Substitutions in a minibinder against a cyclic nucleotide-binding domain-containing protein

Target, from the Bacteroidota/Chlorobiota group: MGKIQYYLKNNTRIADEHIGQISRCFRLQHVKKNTLLLSEGETCKDLYFVHRGSIRTYFVTARGQEKTRHIAFENAIITSISSFISQKKSTEFVETLENSELYAINHKDFYQLLSDIPLWEKYYRLFLESTYLCQNQKIENRITLSAKQRYDKLMSEEPIYIQRLSNRILASYLDITQETLSRLKSK

Starting binder, 69 residues: SSKSSREEVIEDLRGLIIFIAFMIFFMRPILKILKKSGGSPEAIRAIEKELESMEREVERLEDELEELL

Co-folded model of the target and the binder:
């Protein structure tokens, strides 16, 4: 039995009948680097699966500073989650960081898939809980850790962020200046 | 007109890739929390093994899809 057949057998109670539905609900998009998929003040209609490339979500403060909240690389999901869930106006921008191949799903179809695929709904709930915990930890780290400690922690836990992101994006993610980041990297 | 056999395989591969990639994406934060909280080494290793297997399968399916496109 091949790996695909084995995987389907272990997870198929729902997957076989829904594979076509998943394929039809997601729309392939080719998006150039630095494209805004969503601006603040717009309602987020879509959730993105990153097949190739990278995307971030970010805020712009009253002083004009960008603060990156989330970054997604290949095989990850990203959206303006508060706006997507509530269907209210977003406080975030959604932007590609490199030329990307994305699968987009609209709000209606995404929730229909969750309703039709209980295993996805279970793991989506666990994902939301985990994301909440991670965001709380990021807030706590900003309060309790130095810029160096936050940089070192990111290097240890998610080195791909440091390897793949420009200094501008990385600094906005760590909530430090580019000058501070340059000093941290030079050591 | 009706879909060719090739088009049906492409649709199935895309659906499978997306399904497995969502499962991987949902599971990674759980593993990270278990490692941080000192979860059972056996449970952590089992989840790691499953994630590695799913990651390899997605790569294989993506290669297969690319050959057909």
């Amino acid at each position: 039995m091949g790996k695909i057949q084995y995987y389907l057998k272990n997870n198929t109670r729902i997957a076989d009948e829904h594979i076509g539905q998943i394929s039809r609900c997601f729309r392939l998009q080719h998006v150039k680097k630095n494209t805004l998929l969503l601006s603040e003040g717009e309602t987020c209609k879509d959730l993105y699966f990153v097949h190739r490339g990278s995307i971030r979500t970010y805020f712009v403060t009253a002083r004009g500073q960008e603060k990156t909240r989330h970054i997604a690389f290949e095989n990850a999901i990203i959206t303006s989650i508060s706006s997507f869930i509530s269907q209210k106006k977003s406080t975030e921008f959604v932007e590609t960081l490199e030329n990307s191949e994305l699968y987009a799903i609209n709000h209606k179809d995404f929730y229909q898939l969750l309703s039709d695929i209980p295993l996805w709904e279970k793991y989506y709930r666990l994902f939301l809980e985990s994301t909440y915990l991670c965001q709380n930890q990021k807030i706590e780290n900003r309060i309790t850790l130095s810029a160096k400690q936050r940089y070192d922690k990111l290097m240890s836990e998610e080195p791909i962020y440091i390897q793949r992101l420009s200094n501008r994006i990385l600094a906005s993610y760590l909530d430090i200046t580019q000058e501070t980041l340059s000093r941290l990297k030079s050591k | 007109s009706s879909k060719s056999s090739r088009e049906e395989v492409i649709e199935d591969l895309r659906g499978l890739i997306i399904f497995i990639a969502f499962m991987i994406f949902f599971m990674r934060p759980i593993l990270k929390i278990l490692k941080k909280s000192g979860g059972s080494p056996e449970a952590i290793r089992a989840i790691e093994k499953e994630l590695e297997s799913m990651e390899r399968e997605v790569e294989r399916l993506e290669d297969e899809l690319e050959e057909l496109l």

The site lay between target helices bearing I22, W120, Y123 and F127 and strands bearing F49, I77 and Y103. The binder's first helix, including positions 11–36, made most of the starting contacts, with some from its second. All structures and outcomes here were computed, not measured.

The first step combined R14→M, F22→G and E57→I, which hurt predicted binding. No reliable pose emerged. Glycine removed a ring that had met target F26, F49, I77 and W120, a plausible cost, but R14's hydrogen bond to target Y103 and E57's contact with target I4 were also at stake.

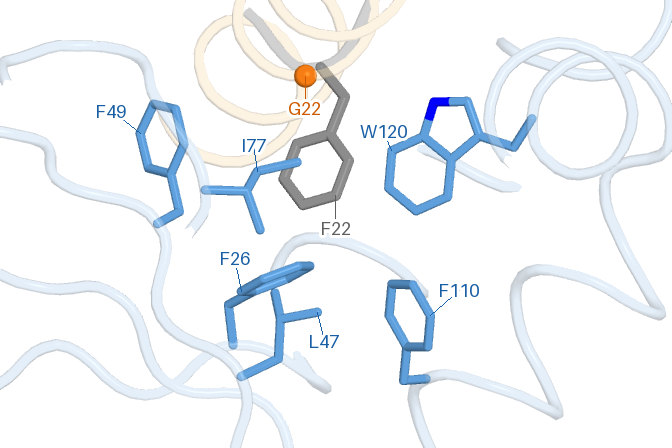
F22→G overlaid on the earlier pose near target F26, F49 and W120, with the old side chain gray, the new orange and target residues blue. Throughout, dashed lines are the polar contacts of just the one model drawn; the text counts only contacts that most of the models share.

The F26→M, I33→V and K36→Y variant kept about the predicted strength of the starting design. Binder M26 retained target Y123, Y124 and F127 but lost I77, suggesting that flexible methionine could replace the ring. V33 added target L133; Y36 found no steady partner.

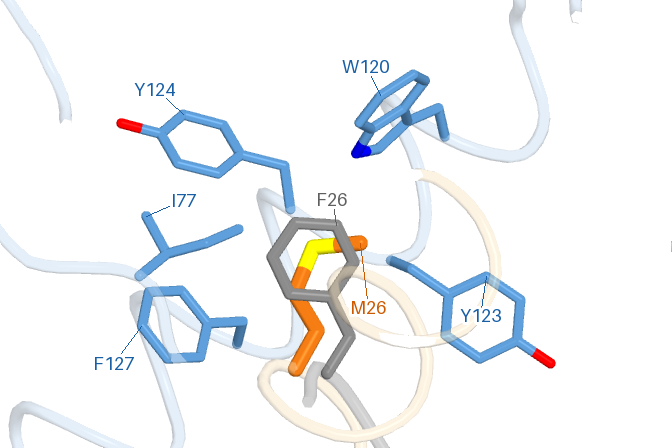
F26→M near target Y123, Y124 and F127.

With K32→F, M54→P and E62→D, predicted binding weakened. The pose was too uncertain to interpret. The original residues had met target E158, Y7 and H51, respectively, and proline may have disrupted the second helix.

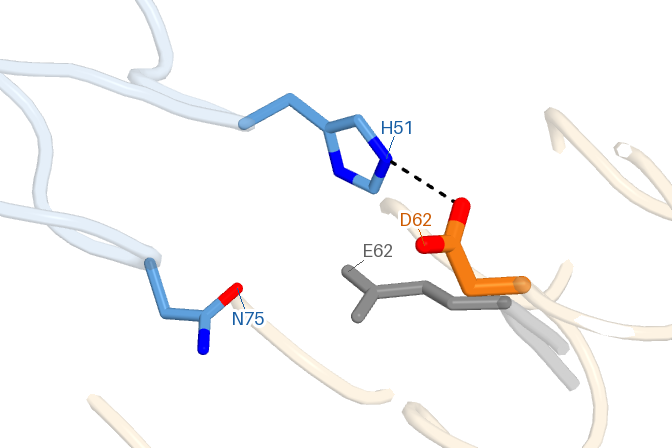
E62→D near target H51 and N75.

Next came D12→N, K32→L and K36→R, which left predicted binding about unchanged. Binder L32 lost the salt bridge to target E158 while R36 formed one with E157, perhaps compensating. Position 12 still only grazed target I19.

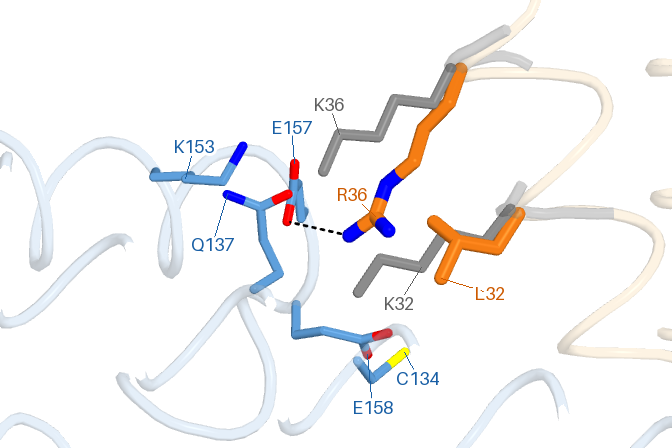
K36→R and K32→L near target E157 and E158.

D12→E alone also preserved the modelled interaction. The longer acid, like the shorter, merely brushed target I19.

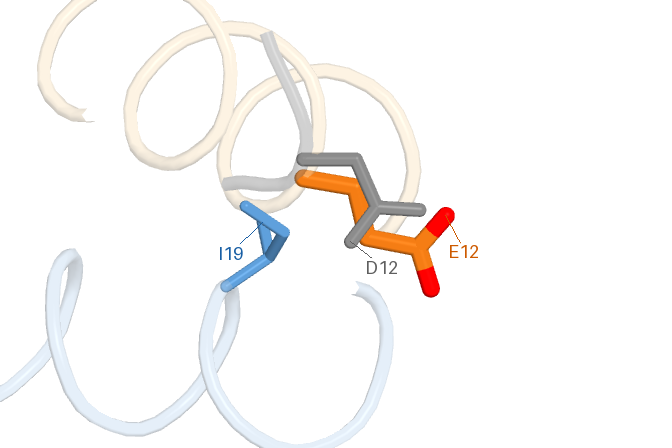
D12→E near target I19.

For F26→M, P29→A and I30→V, predicted binding strength grew greatly, making this the best design so far. The pose shifted: binder M26 traded target I77 for W120, A29 met F127 instead of S130, and V30 kept L126 but left Y123. Binder F19 gained target F26 and L113. Replacing a proline inside the helix may have helped it settle, although no substitution was isolated.

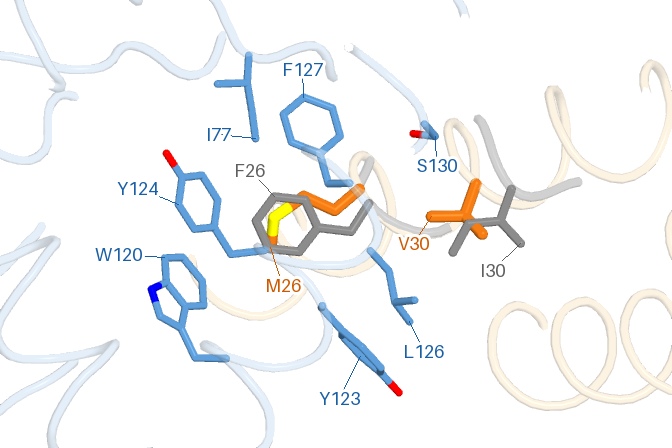
F26→M and I30→V near target W120, Y123, L126 and F127.

Adding I20→Y, A21→F and A46→Q helped predicted binding, and all were carried forward. Binder F21 extended from target F49 to Y103, plausibly a good aromatic match. Y20 only skimmed target residues 12–14 and Q46 had no steady contact, but the credit could not be divided.

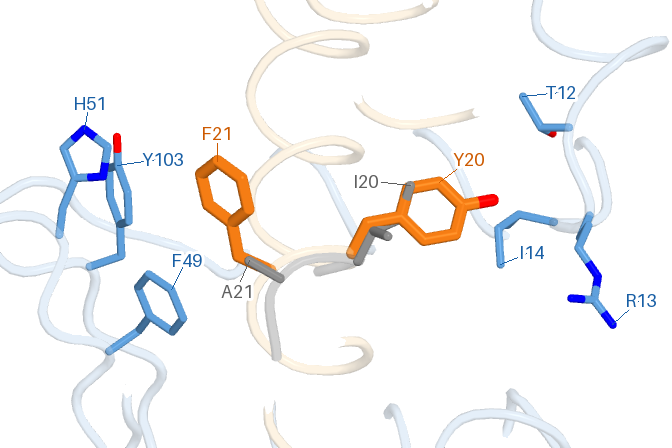
A21→F and I20→Y near target R13, F49 and Y103.

The F25→A variant gained predicted strength and became the best design so far. Alanine gave up target I77 and F127, kept A76 and added F49. Meanwhile binder F21 reached target H51, F22 reached Y103 and M26 regained I77. Removing bulk apparently let the neighbors sit closer.

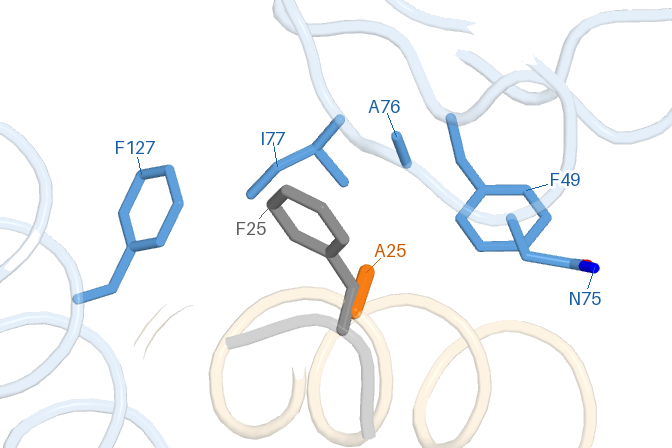
F25→A near target F49, A76, I77 and F127.

With D12→T, K32→M and K36→R, predicted binding fell sharply. Binder T12 lost a hydrogen bond to target S23 and M32 lost the E158 salt bridge, though R36 retained bridges to E157 and E158. The pose shifted, and F19 lost target F26, L113 and I117. Similar substitutions had been tolerated earlier, so these polar anchors may have mattered more in the newer pose.

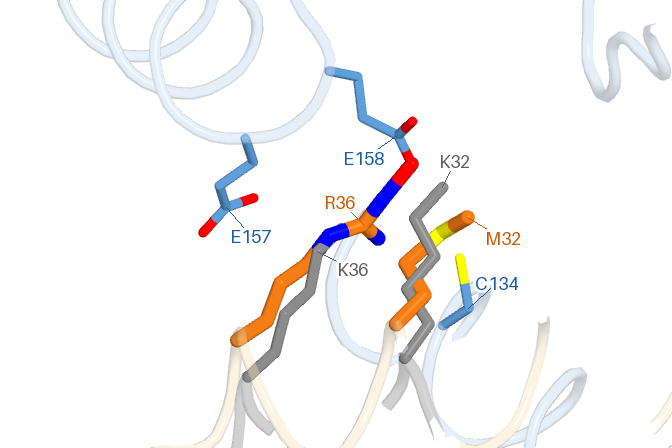
K36→R and K32→M near target E157 and E158.

The next step, L13→T, L16→F and F21→I, badly hurt predicted binding. Binder I21 lost target H51, F16 leaned against target I19, and T13 remained without a steady partner. The pose moved and D12 lost its bond to target S23. Either added bulk at 16 or the missing ring at 21 could have contributed.

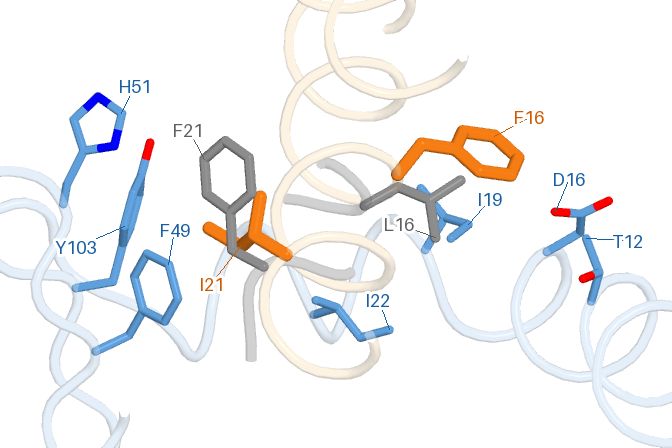
L16→F and F21→I near target I19, F49, H51 and Y103.

The S5→D, M23→Y and A25→Y variant lost much predicted strength. Binder Y23 kept target Y123 but lost L119 and W120, while Y25 restored a ring against target I77 and F127. D5 made no steady contact. The shifted pose and F21's loss of target Y103 suggested crowding.

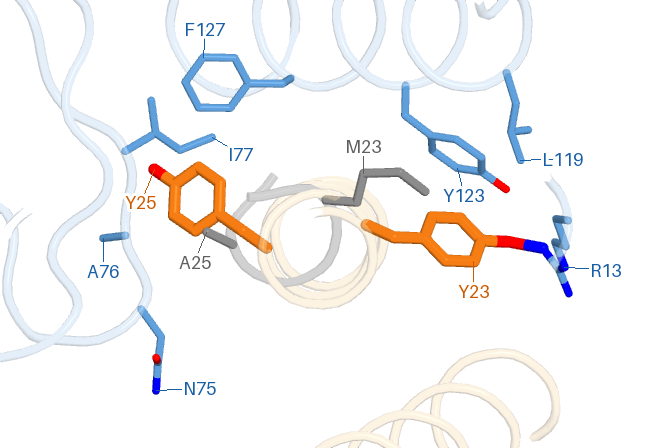
A25→Y and M23→Y near target I77, L119, Y123 and F127.

For E11→D, F19→E and E57→Y, predicted strength dropped steeply. Binder E19 lost target I14, L113 and I117, while positions 11 and 57 touched only lightly before and after. Placing a charge in a hydrophobic pocket was the likeliest cause.

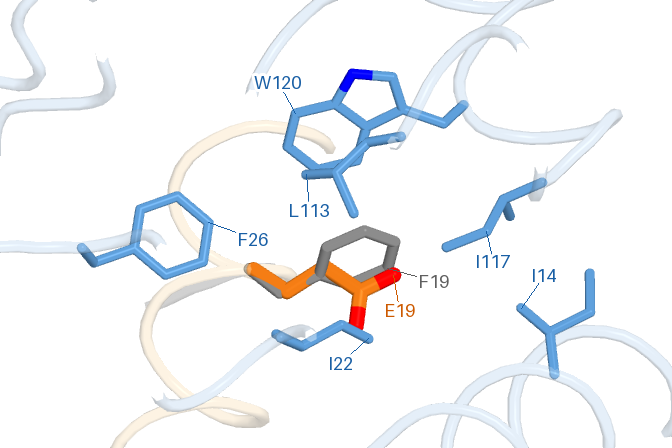
F19→E near target I14, L113, I117 and W120.

R60→H, E64→R and L68→I made little difference to predicted binding. Binder H60 hydrogen-bonded to target N11 and the L8 backbone. R64 and I68 rested against target Y7, with position 68 leaving M1. These second-helix contacts brought no clear net gain.

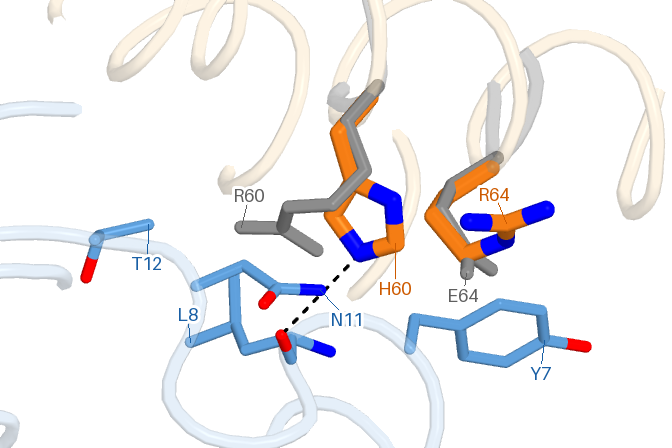
R60→H and E64→R near target Y7, L8 and N11.

D12→N alone held the predicted strength of the best design so far. Asparagine preserved both the target I19 contact and the S23 hydrogen bond, suggesting that the charge was dispensable.

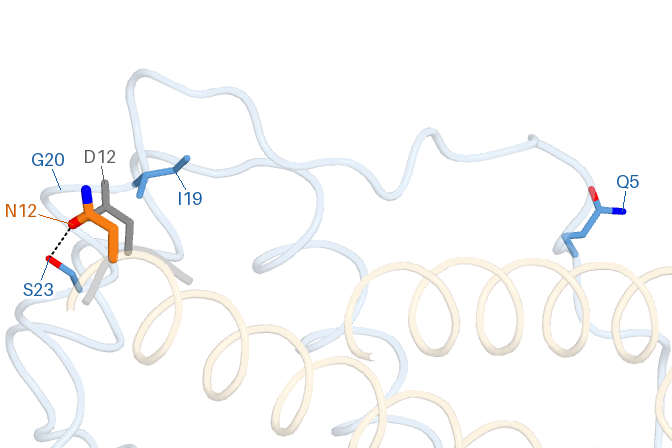
D12→N near target I19 and S23.

With I18→Y, F22→W and E64→S, predicted binding shrank greatly. Binder Y18 kept target F26 and Y103, and S64 remained marginal. W22 held most of its pocket but lost target Y103, while F19 lost target L113 and M26 lost F110. The larger rings may have displaced their neighbors.

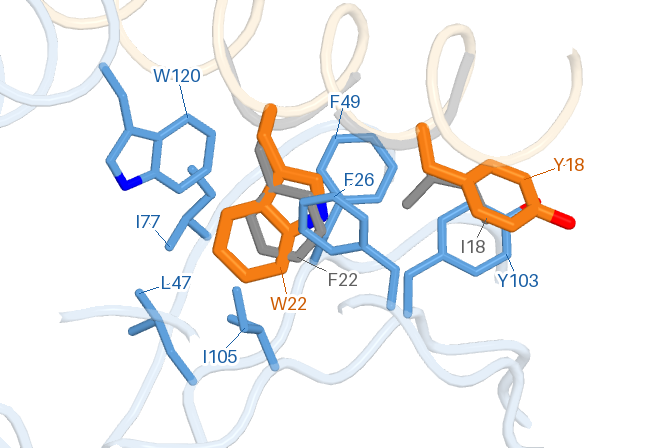
F22→W and I18→Y near target F26, F49, Y103 and W120.

A25→I alone severely hurt predicted binding. Isoleucine added target N75 and I77, but binder F21 lost target H51 and Y103, and F19 lost L113. As with the rings at 25, extra bulk seemed to cost better contacts elsewhere.

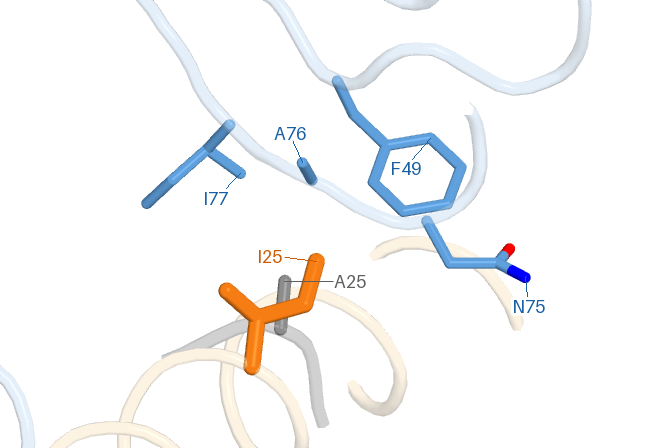
A25→I near target F49, N75, A76 and I77.

The L13→I, L16→I and A29→L variant roughly matched the best design so far in predicted strength. Binder I13 brushed target L8, I16 made firmer contact with T12, I14 and I22, and L29 extended from F127 to S130 and T131. These positions apparently had room for such aliphatic side chains.

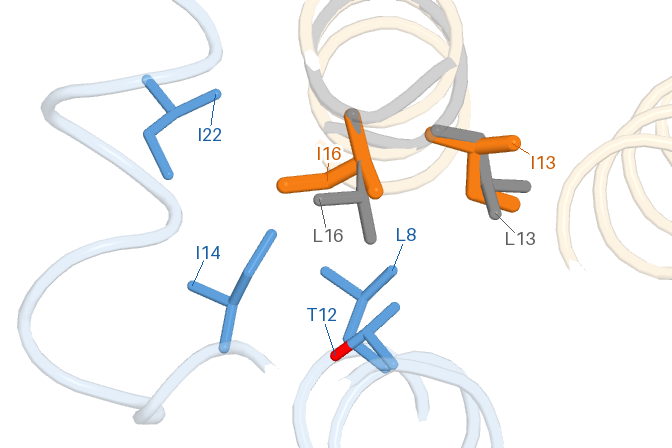
L16→I and L13→I near target L8, T12, I14 and I22.

For L13→F, R28→K and L68→F, predicted strength stayed about level. Binder F13 newly met target I4, Y7 and L8, K28 lost a faint contact with N75, and F68 moved from M1 to I4. The contacts did not explain the lack of gain.

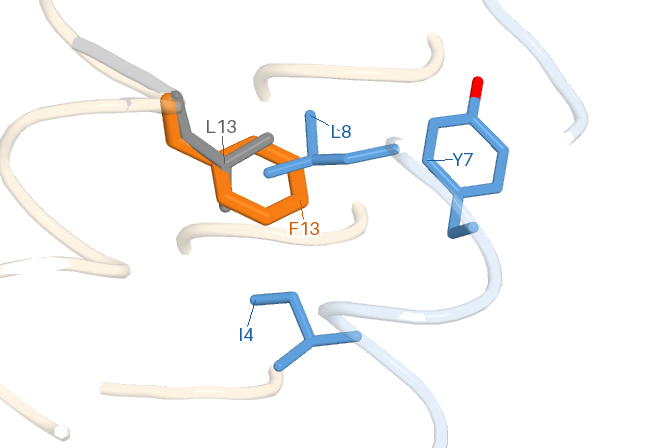
L13→F near target I4, Y7 and L8.

The overall best design carried I20→Y, A21→F, F25→A, F26→M, P29→A, I30→V and A46→Q. It had a confidently modelled interface and was predicted to bind far better than the start.

Final binder: SSKSSREEVIEDLRGLIIFYFFMIAMMRAVLKILKKSGGSPEAIRQIEKELESMEREVERLEDELEELL

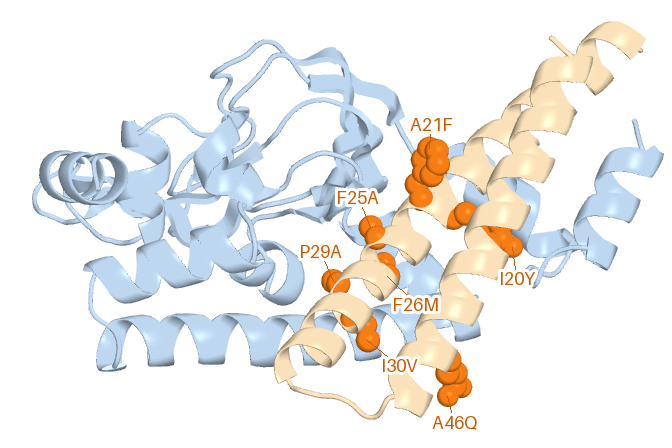
The final complex, with the target pale blue, the binder pale orange and side chains differing from the start as orange spheres.

Overall, the predictions favored a closely seated hydrophobic first helix. The best design placed phenylalanine at binder 19 against target I22, L113 and W120, at 21 against F49, H51 and Y103, and at 22 among F26, F49, I77 and W120. Methionines at binder 23 and 26 met target W120 and Y123, with A29 and V30 beside target F127 and L126. The clearest preference, supported by single substitutions, was for small alanine at binder 25.

At the edges, the predictions favored aspartate or asparagine at binder 12 for target S23, and positive side chains at 32 and 36 for target E157 and E158. They disfavored bulk at binder 25 and, less certainly because substitutions came together, charge at 19, glycine or tryptophan at 22, tyrosine at 18 or 23, and proline within either helix. Extra contacts near the target's N-terminus offered little predicted benefit.